The target is a UbiD family decarboxylase, and the sequence used here may represent just one domain of it.

Target sequence: MTAPDGYQPIPYDAKGLRGLPARIVGELPLEYDLPEDIKDVVIADDEPNIYSELAVYIPGHPDRQSAVSYDALEVQGWHQPG

The starting design is a helical minibinder of 66 residues: PSILDIGERLLLEDPEFRERSIEAMKAFRRANPDFAKSAPAERSPSLIATADDFLAGFIRDWLAAQ

This is the structural model for those sequences.
């Protein structure tokens, strides 16, 4: 189910996330890579790491990546491929 | 392969494991706020070991239940 602004929680089996805008809805990690008030990110990789985090970056800065827990992200404009 | 290597493969191949691992790590972060507050690059070896020990136990328990 898609929220009115097009953001939805990321299903555990989601594919095709890379490159999509997302928002952080939980508490952020420490702010050295993502300042505390940054909530808008872009998903850098479909596959979470072993700690259940997705690689993300600040829009416009794909060389500056961090990781955010899977359950703290909502993705915009996403539909499961296939 | 290590237990954590097995877990990484399961994250790719098994949606139920992925769901359960996400929930397990959510609980781990609530119990371990130093880990929850740290970005990946700032995690000390002792925080990494704590998280890895937790995950190893989780993966072993999951495999035993299959």
């Amino acid at each position: 189910m898609t929220a009115p602004d097009g953001y939805q929680p990321i299903p555990y089996d989601a594919k095709g996330l890379r490159g999509l805008p997302a928002r952080i809805v939980g508490e952020l990690p420490l702010e050295y890579d993502l300042p505390e008030d940054i909530k808008d990110v872009v998903i850098a990789d479909d596959e979470p790491n072993i700690y259940s985090e997705l690689a993300v970056y600040i829009p416009g800065h794909p060389d500056r990546q961090s990781a955010v827990s899977y359950d703290a992200l909502e993705v915009q404009g996403w539909h499961q491929p296939g | 392969p290590s237990i954590l290597d097995i877990g990484e493969r399961l994250l790719l191949e098994d949606p139920e494991f992925r769901e359960r691992s996400i929930e397990a790590m959510k609980a781990f972060r609530r119990a371990n706020p130093d880990f929850a507050k740290s970005a990946p690059a700032e995690r000390s070896p002792s925080l990494i070991a704590t998280a890895d020990d937790f995950l190893a136990g989780f993966i072993r328990d999951w495999l035993a239940a299959q």

The site combines loops with a few strand residues. The target's I50 and Y51 lie on a loop that meets several binder helices, followed by S52 and E53 on a strand, while other target loops supply Y12, Y70 and D71. All structures and outcomes here are computed predictions, judged at the binding interface, rather than measurements. Each candidate is made from the running best and compared with it.

## Candidate 1

How does the starting design respond to P15->I in helix 2 and F35->I in helix 3?

Result: It ranks far lower. Binder P15 originally rests against target Y12, and binder F35 against target Y51. With the two isoleucines, the binder cannot be placed reliably. Losing the aromatic partner of Y51 may matter, but the two effects cannot be separated.

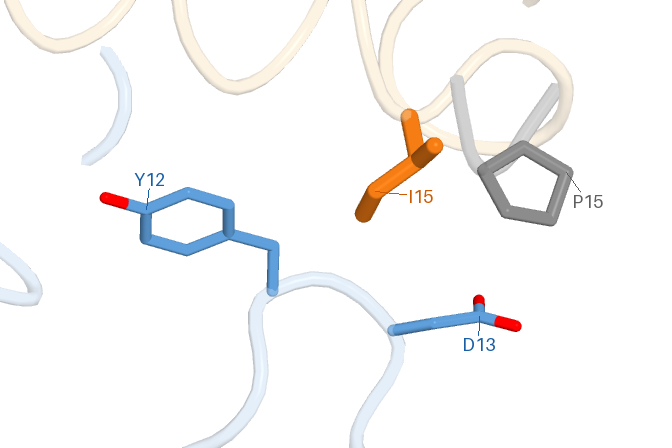
P15->I beside target Y12 and D13, with the old side chain in gray, the new one in orange and target residues in blue. These views use one predicted model apiece and draw its polar contacts as dashes; the discussion ignores those that don't recur across predictions.

## Candidate 2

What follows from L12->Q in helix 1, P15->N in helix 2 and L47->Q in helix 4?

Result: The candidate ranks higher, and all three replacements enter the running best. Binder L12 lies against target E47, whereas Q12 only grazes target K15 and E47. Binder position 15 shifts its contact from target Y12 to D13, and binder position 47 has no lasting contact in either form. Binder R18 also comes near the similarly charged target K15. These contacts offer no clear reason for the gain.

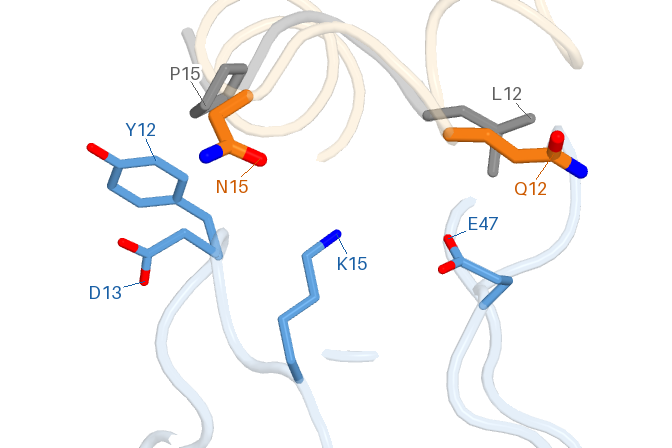
P15->N and L12->Q with target Y12, D13, K15 and E47.

## Candidate 3

Where does a design with E8->Q in helix 1 and L55->F in helix 4 rank?

Result: Lower than the running best. Binder Q8 stays against target I50 and adds a hydrogen bond to the backbone of target P48, and binder L4 now reaches I50 too. However, binder L55 covers both target I50 and Y51, while F55 covers only I50, and binder R18 loses a salt bridge to target E47. The rigid ring may fit this loop less well than leucine, though neither replacement is tested alone.

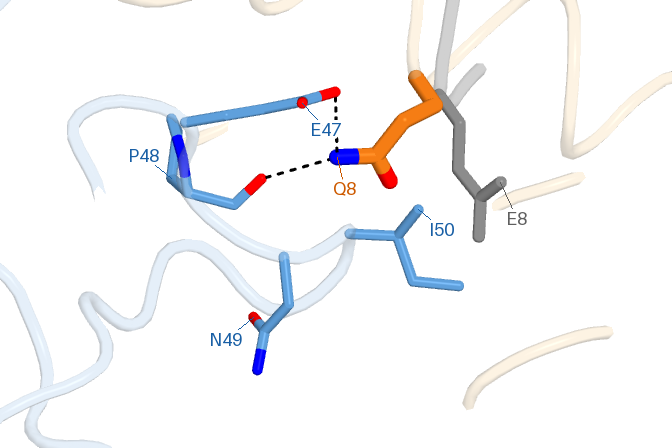
E8->Q near target E47, P48, N49 and I50.

## Candidate 4

Does N15->P, which restores the original proline in helix 2, change the ranking?

Result: It stays about level, so N15 remains. Proline only brushes target D13, which asparagine contacts more fully, while binder R18 gains contact with target P48 and binder K37 with target P29. This reversal suggests that P15->N is not the main source of candidate 2's gain.

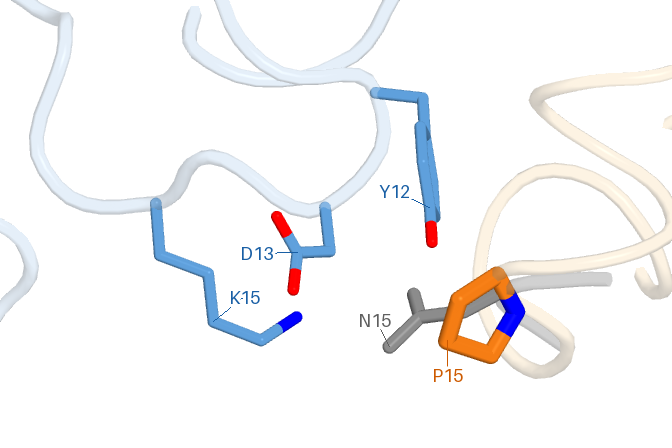
N15->P with target Y12, D13 and K15.

## Candidate 5

What happens with E8->K in helix 1 and I22->V in helix 2?

Result: The design ranks higher and becomes the running best. Binder position 8 still lies against target I50 despite its reversed charge. Binder I22 contacts target Y12, S52 and Y70, whereas the smaller V22 contacts Y70 and D71.

The whole binder also shifts, bringing its L11 to target Y12, its A39 to target Q65 and its E23 near the likewise negative target D71. Binder N15 leaves target D13, and binder R18 loses both its salt bridge to target E47 and its closeness to the positive target K15. The new seating may explain the gain, but the credit cannot be divided between the replacements.

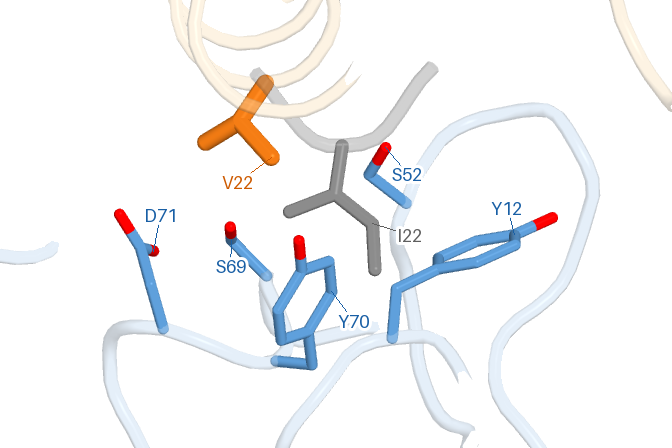
I22->V among target Y12, S52, S69, Y70 and D71.

## Candidate 6

How does L4->S in helix 1 fare alongside R18->Y and R29->L in helix 2?

Result: This combination ranks far lower, with no dependable placement on the target. In the running best, binder L4 meets target I50 and binder R18 meets target Y12. Binder R29 donates a hydrogen bond to the backbone of target Y51 and forms a salt bridge with target E53. Leucine's side chain can do neither, making R29->L a plausible contributor.

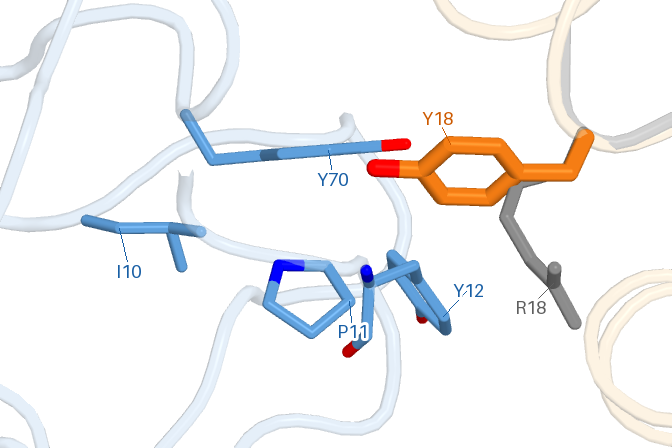
R18->Y, overlaid on the earlier design's pose, with target I10, P11, Y12 and Y70.

## Candidate 7

What is the effect of R43->M alone, in the binder loop before helix 4?

Result: The candidate ranks far lower. Binder R43 forms a salt bridge with target E53, while the uncharged methionine merely skims target Y51. The binder shifts, parting its A39 from target Q65 and its P40 from target A55. This single replacement suggests that the charge pair helps hold the whole loop in place.

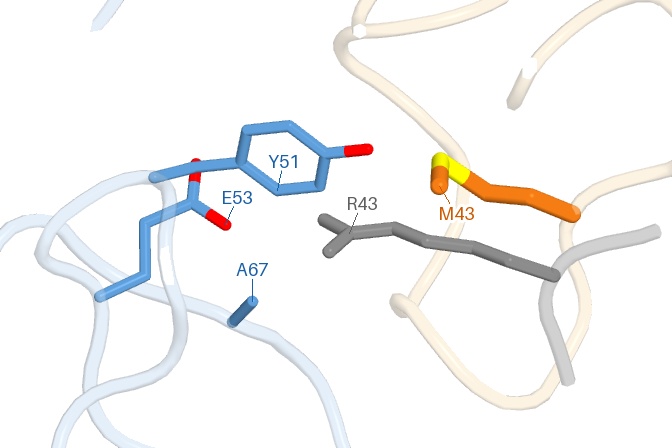
R43->M near target Y51, E53 and A67.

## Candidate 8

Where do P33->M in helix 3 and R43->H in the following loop leave the design?

Result: Far lower in rank, and without a reliable predicted complex. Binder P33 has no persistent target contact, although proline may shape the local backbone. Histidine is shorter than arginine and mostly neutral, so it is probably a poor partner for target E53. That agrees with candidate 7, though P33->M may contribute.

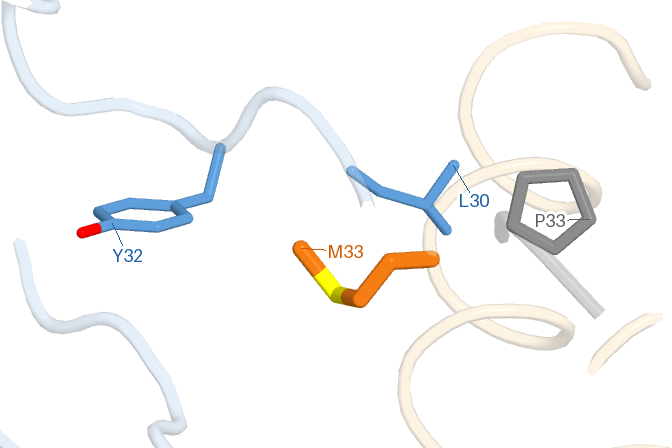
P33->M, overlaid on the earlier design's pose, with target L30 and Y32.

## Candidate 9

What comes of M25->H and R29->Q in helix 2, together with D52->R in helix 4?

Result: The design ranks far lower, and its position on the target is uncertain. All three original residues engage target Y51: M25 by packing, and R29 and D52 by hydrogen bonds. R29 also pairs with the charge of target E53, as neutral glutamine cannot. Changing polarity, size and charge around one tyrosine probably disrupts its fit, but no single replacement can be blamed.

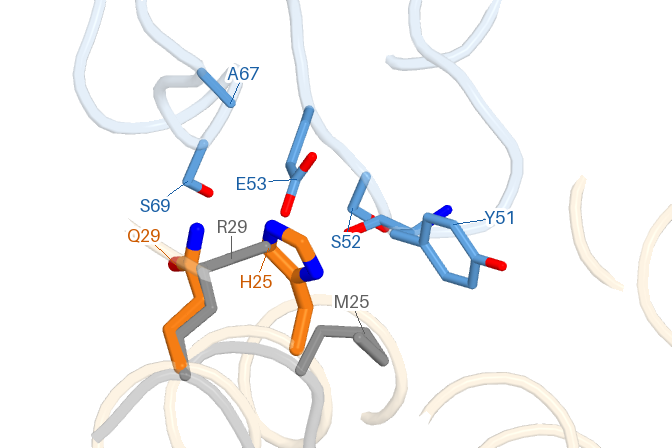
M25->H and R29->Q, overlaid on the earlier design's pose, with target Y51, S52, E53, A67 and S69.

## Candidate 10

How does A31->G in helix 2 compare with the running best?

Result: The two rank about equally, and alanine stays. Neither residue keeps contact with the target. Glycine generally favors helices less than alanine does, but no clear cost appears here.

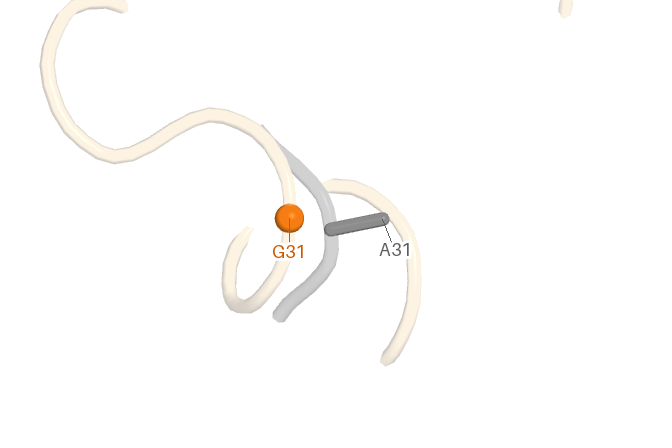
A31->G, with no target residue close enough to draw.

## Candidate 11

What does Q12->L, a return to the original leucine in helix 1, do?

Result: It ranks higher and is carried into the running best. Binder Q12 scarcely reaches target Y12, whereas leucine settles against target Y12 and D13. A nonpolar side chain plausibly covers the tyrosine ring better. In the starting design this same leucine meets target E47, so its value may depend on how the binder sits.

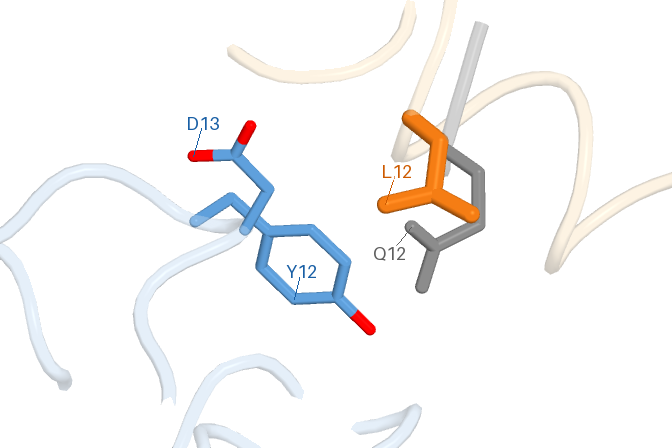
Binder Q12->L beside target Y12 and D13.

## Candidate 12

How does the design fare with V22->W in helix 2?

Result: It ranks lower. Tryptophan gives up valine's contact with target Y70, instead making a hydrogen bond to target S69 and lying against target D71. Binder K26 loses its salt bridge to D71. Binder K37 gains contact with target D33, and binder E23 is no longer near D71, but these apparent benefits do not compensate. The large ring may be too bulky to preserve the local arrangement.

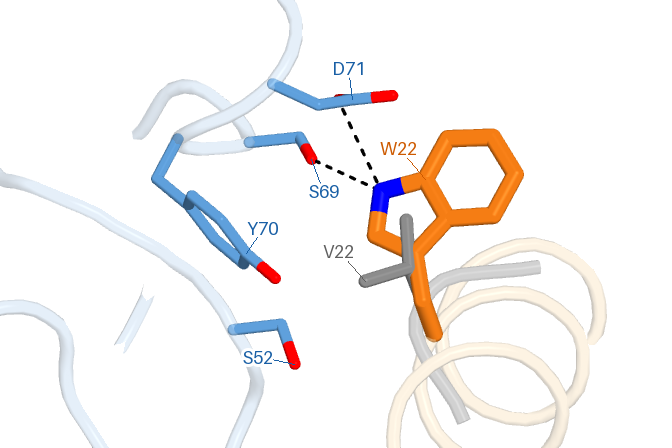
V22->W with target S52, S69, Y70 and D71.

## Candidate 13

What is the outcome of K8->F in helix 1 plus R18->F in helix 2?

Result: The pair ranks far lower, and no trustworthy binding arrangement emerges. In the running best, binder K8 rests on target I50 and binder R18 on target Y12. Such long, flexible side chains can pack while leaving their charged tips in water, which rigid phenylalanine cannot imitate. Either replacement, or both, could be responsible.

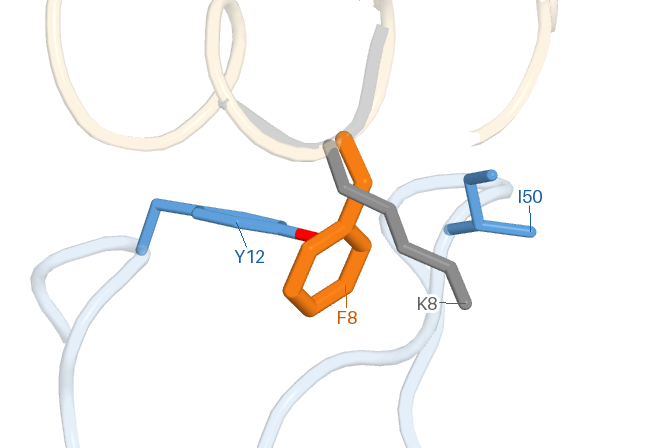
K8->F, overlaid on the earlier design's pose, with target Y12 and I50.

## Candidate 14

And if R18->F in helix 2 is paired with F35->L in helix 3?

Result: This candidate also ranks far lower. The binder adopts a different pose, its position 18 moving from target Y12 to Q65, S66 and A67. Its position 35 leaves target Y51 and only grazes Y12. Each position has now changed in two far lower candidates, which suggests keeping R18 and F35, although neither is replaced alone.

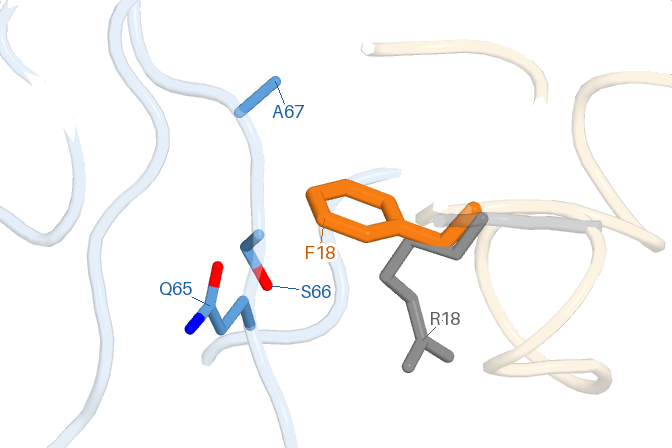
R18->F, with the old binder overlaid on the new pose, near target Q65, S66 and A67.

## Candidate 15

Where does I48->M in helix 4 place the design?

Result: About even with the running best, which keeps I48. Methionine lies against target Y51, where isoleucine makes only a glancing contact. Several binder residues already surround that tyrosine, so another may add little.

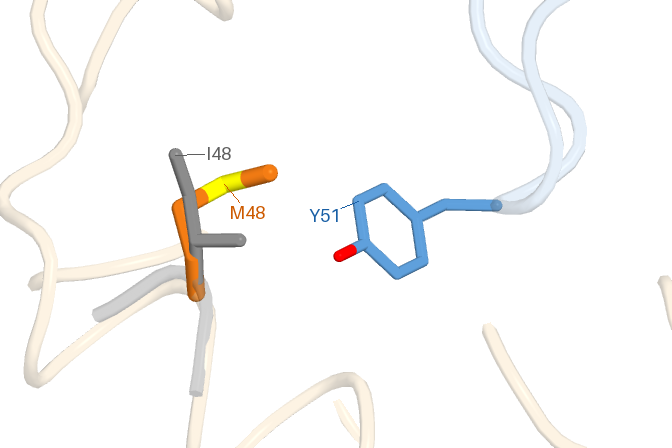
I48->M beside target Y51.

## Candidate 16

What follows from S38->G in the loop after helix 3?

Result: The rank is essentially unchanged, and serine is retained. Binder S38 lightly touches target A67, and glycine brushes target Q65, S66 and A67. Binder A39 gains a backbone-to-backbone hydrogen bond with Q65, whose benefit may be offset by a more flexible loop.

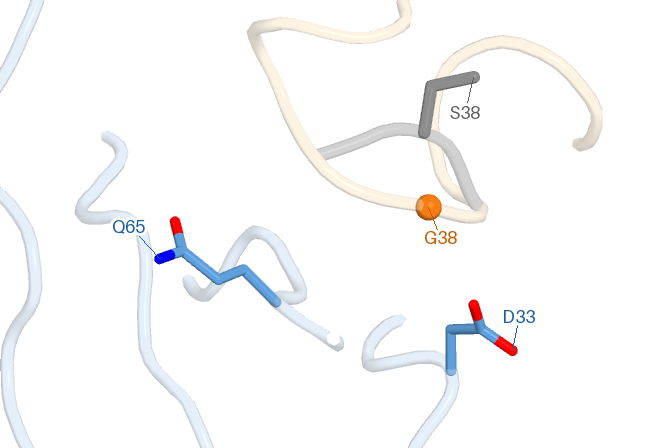
S38->G near target D33 and Q65.

## Candidate 17

How does L4->M in helix 1 rank?

Result: About the same, so it is not kept. Binder L4 sits against target I50, while methionine hardly reaches it. Close packing from this position seems to matter little.

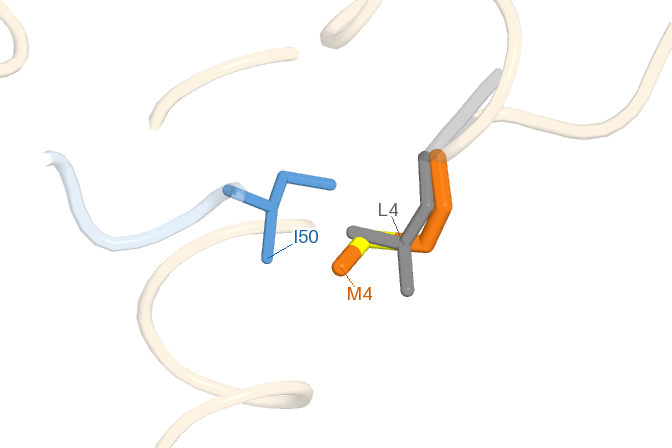
L4->M beside target I50.

## Candidate 18

What happens when D52->N removes a negative charge from helix 4?

Result: The candidate roughly ties with the running best, and D52 stays. Both binder side chains form a hydrogen bond with target Y51. Their shared size and hydrogen-bonding ability appear to matter more than charge.

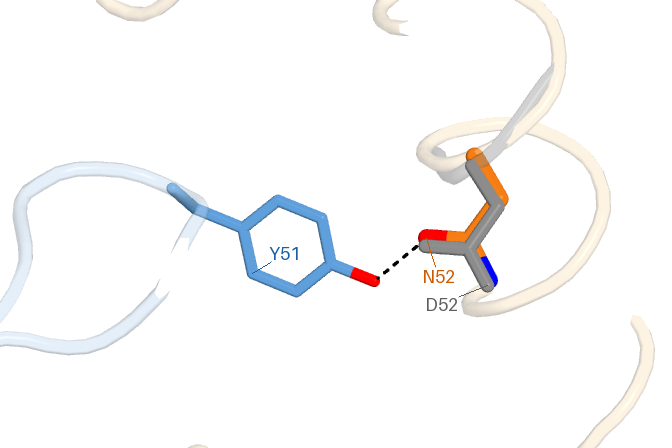
D52->N beside target Y51.

## Candidate 19

What is the effect of L4->T in helix 1?

Result: The ranking holds about steady, and leucine remains. The smaller, more polar threonine still contacts target I50. With methionine also tolerated, L4->S looks a less likely cause of candidate 6's drop than the arginine replacements, though serine is never tested alone.

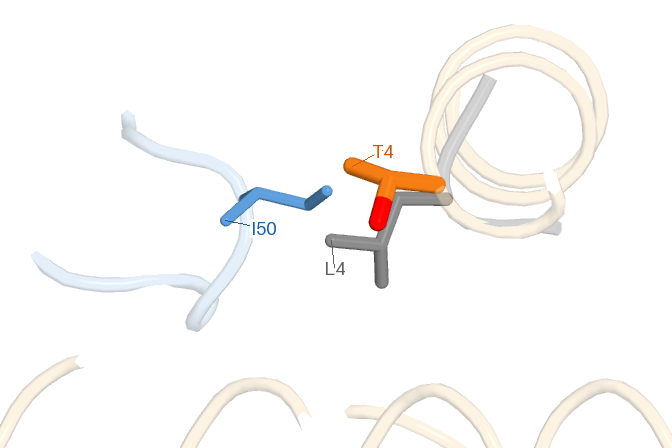
L4->T beside target I50.

## What the predictions favor

The overall best is candidate 11, which ranks far higher than the starting design and has a confidently predicted interface. It carries E8->K, P15->N, I22->V and L47->Q, with leucine restored at position 12.

Final sequence: PSILDIGKRLLLEDNEFRERSVEAMKAFRRANPDFAKSAPAERSPSQIATADDFLAGFIRDWLAAQ

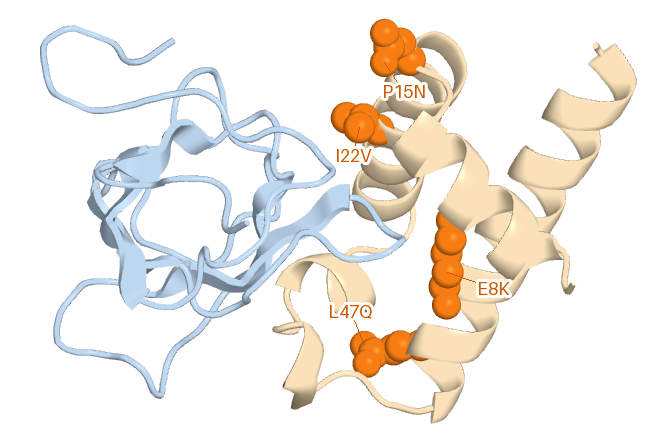
The final complex, with the target in pale blue, the binder in pale orange and side chains that differ from the start as orange spheres.

The predictions favor a largely nonpolar cradle for target I50 and Y51, formed by binder L11, M25, F35, A51 and L55, with aspartate or asparagine at binder position 52 supplying a hydrogen bond. They also favor arginines at binder positions 29 and 43, opposite target E53. The evidence is most direct for R43, since R29 changes only in combinations.

Around this core, the favored design has leucine at binder position 12 and arginine at 18 against target Y12, and binder K26 paired with target D71. Lysine at binder position 8 and a compact valine at 22, facing target I50 and Y70 respectively, are supported as a pair. Binder positions 4, 31, 38 and 48 tolerate the single replacements tried, and position 15 accepts asparagine or proline.

The predictions argue against removing the charge at binder position 43 or putting tryptophan at 22. Less directly, they disfavor aromatic rings at 8, 18 and 55, smaller aliphatic residues at 35, and changing several partners of target Y51 at once.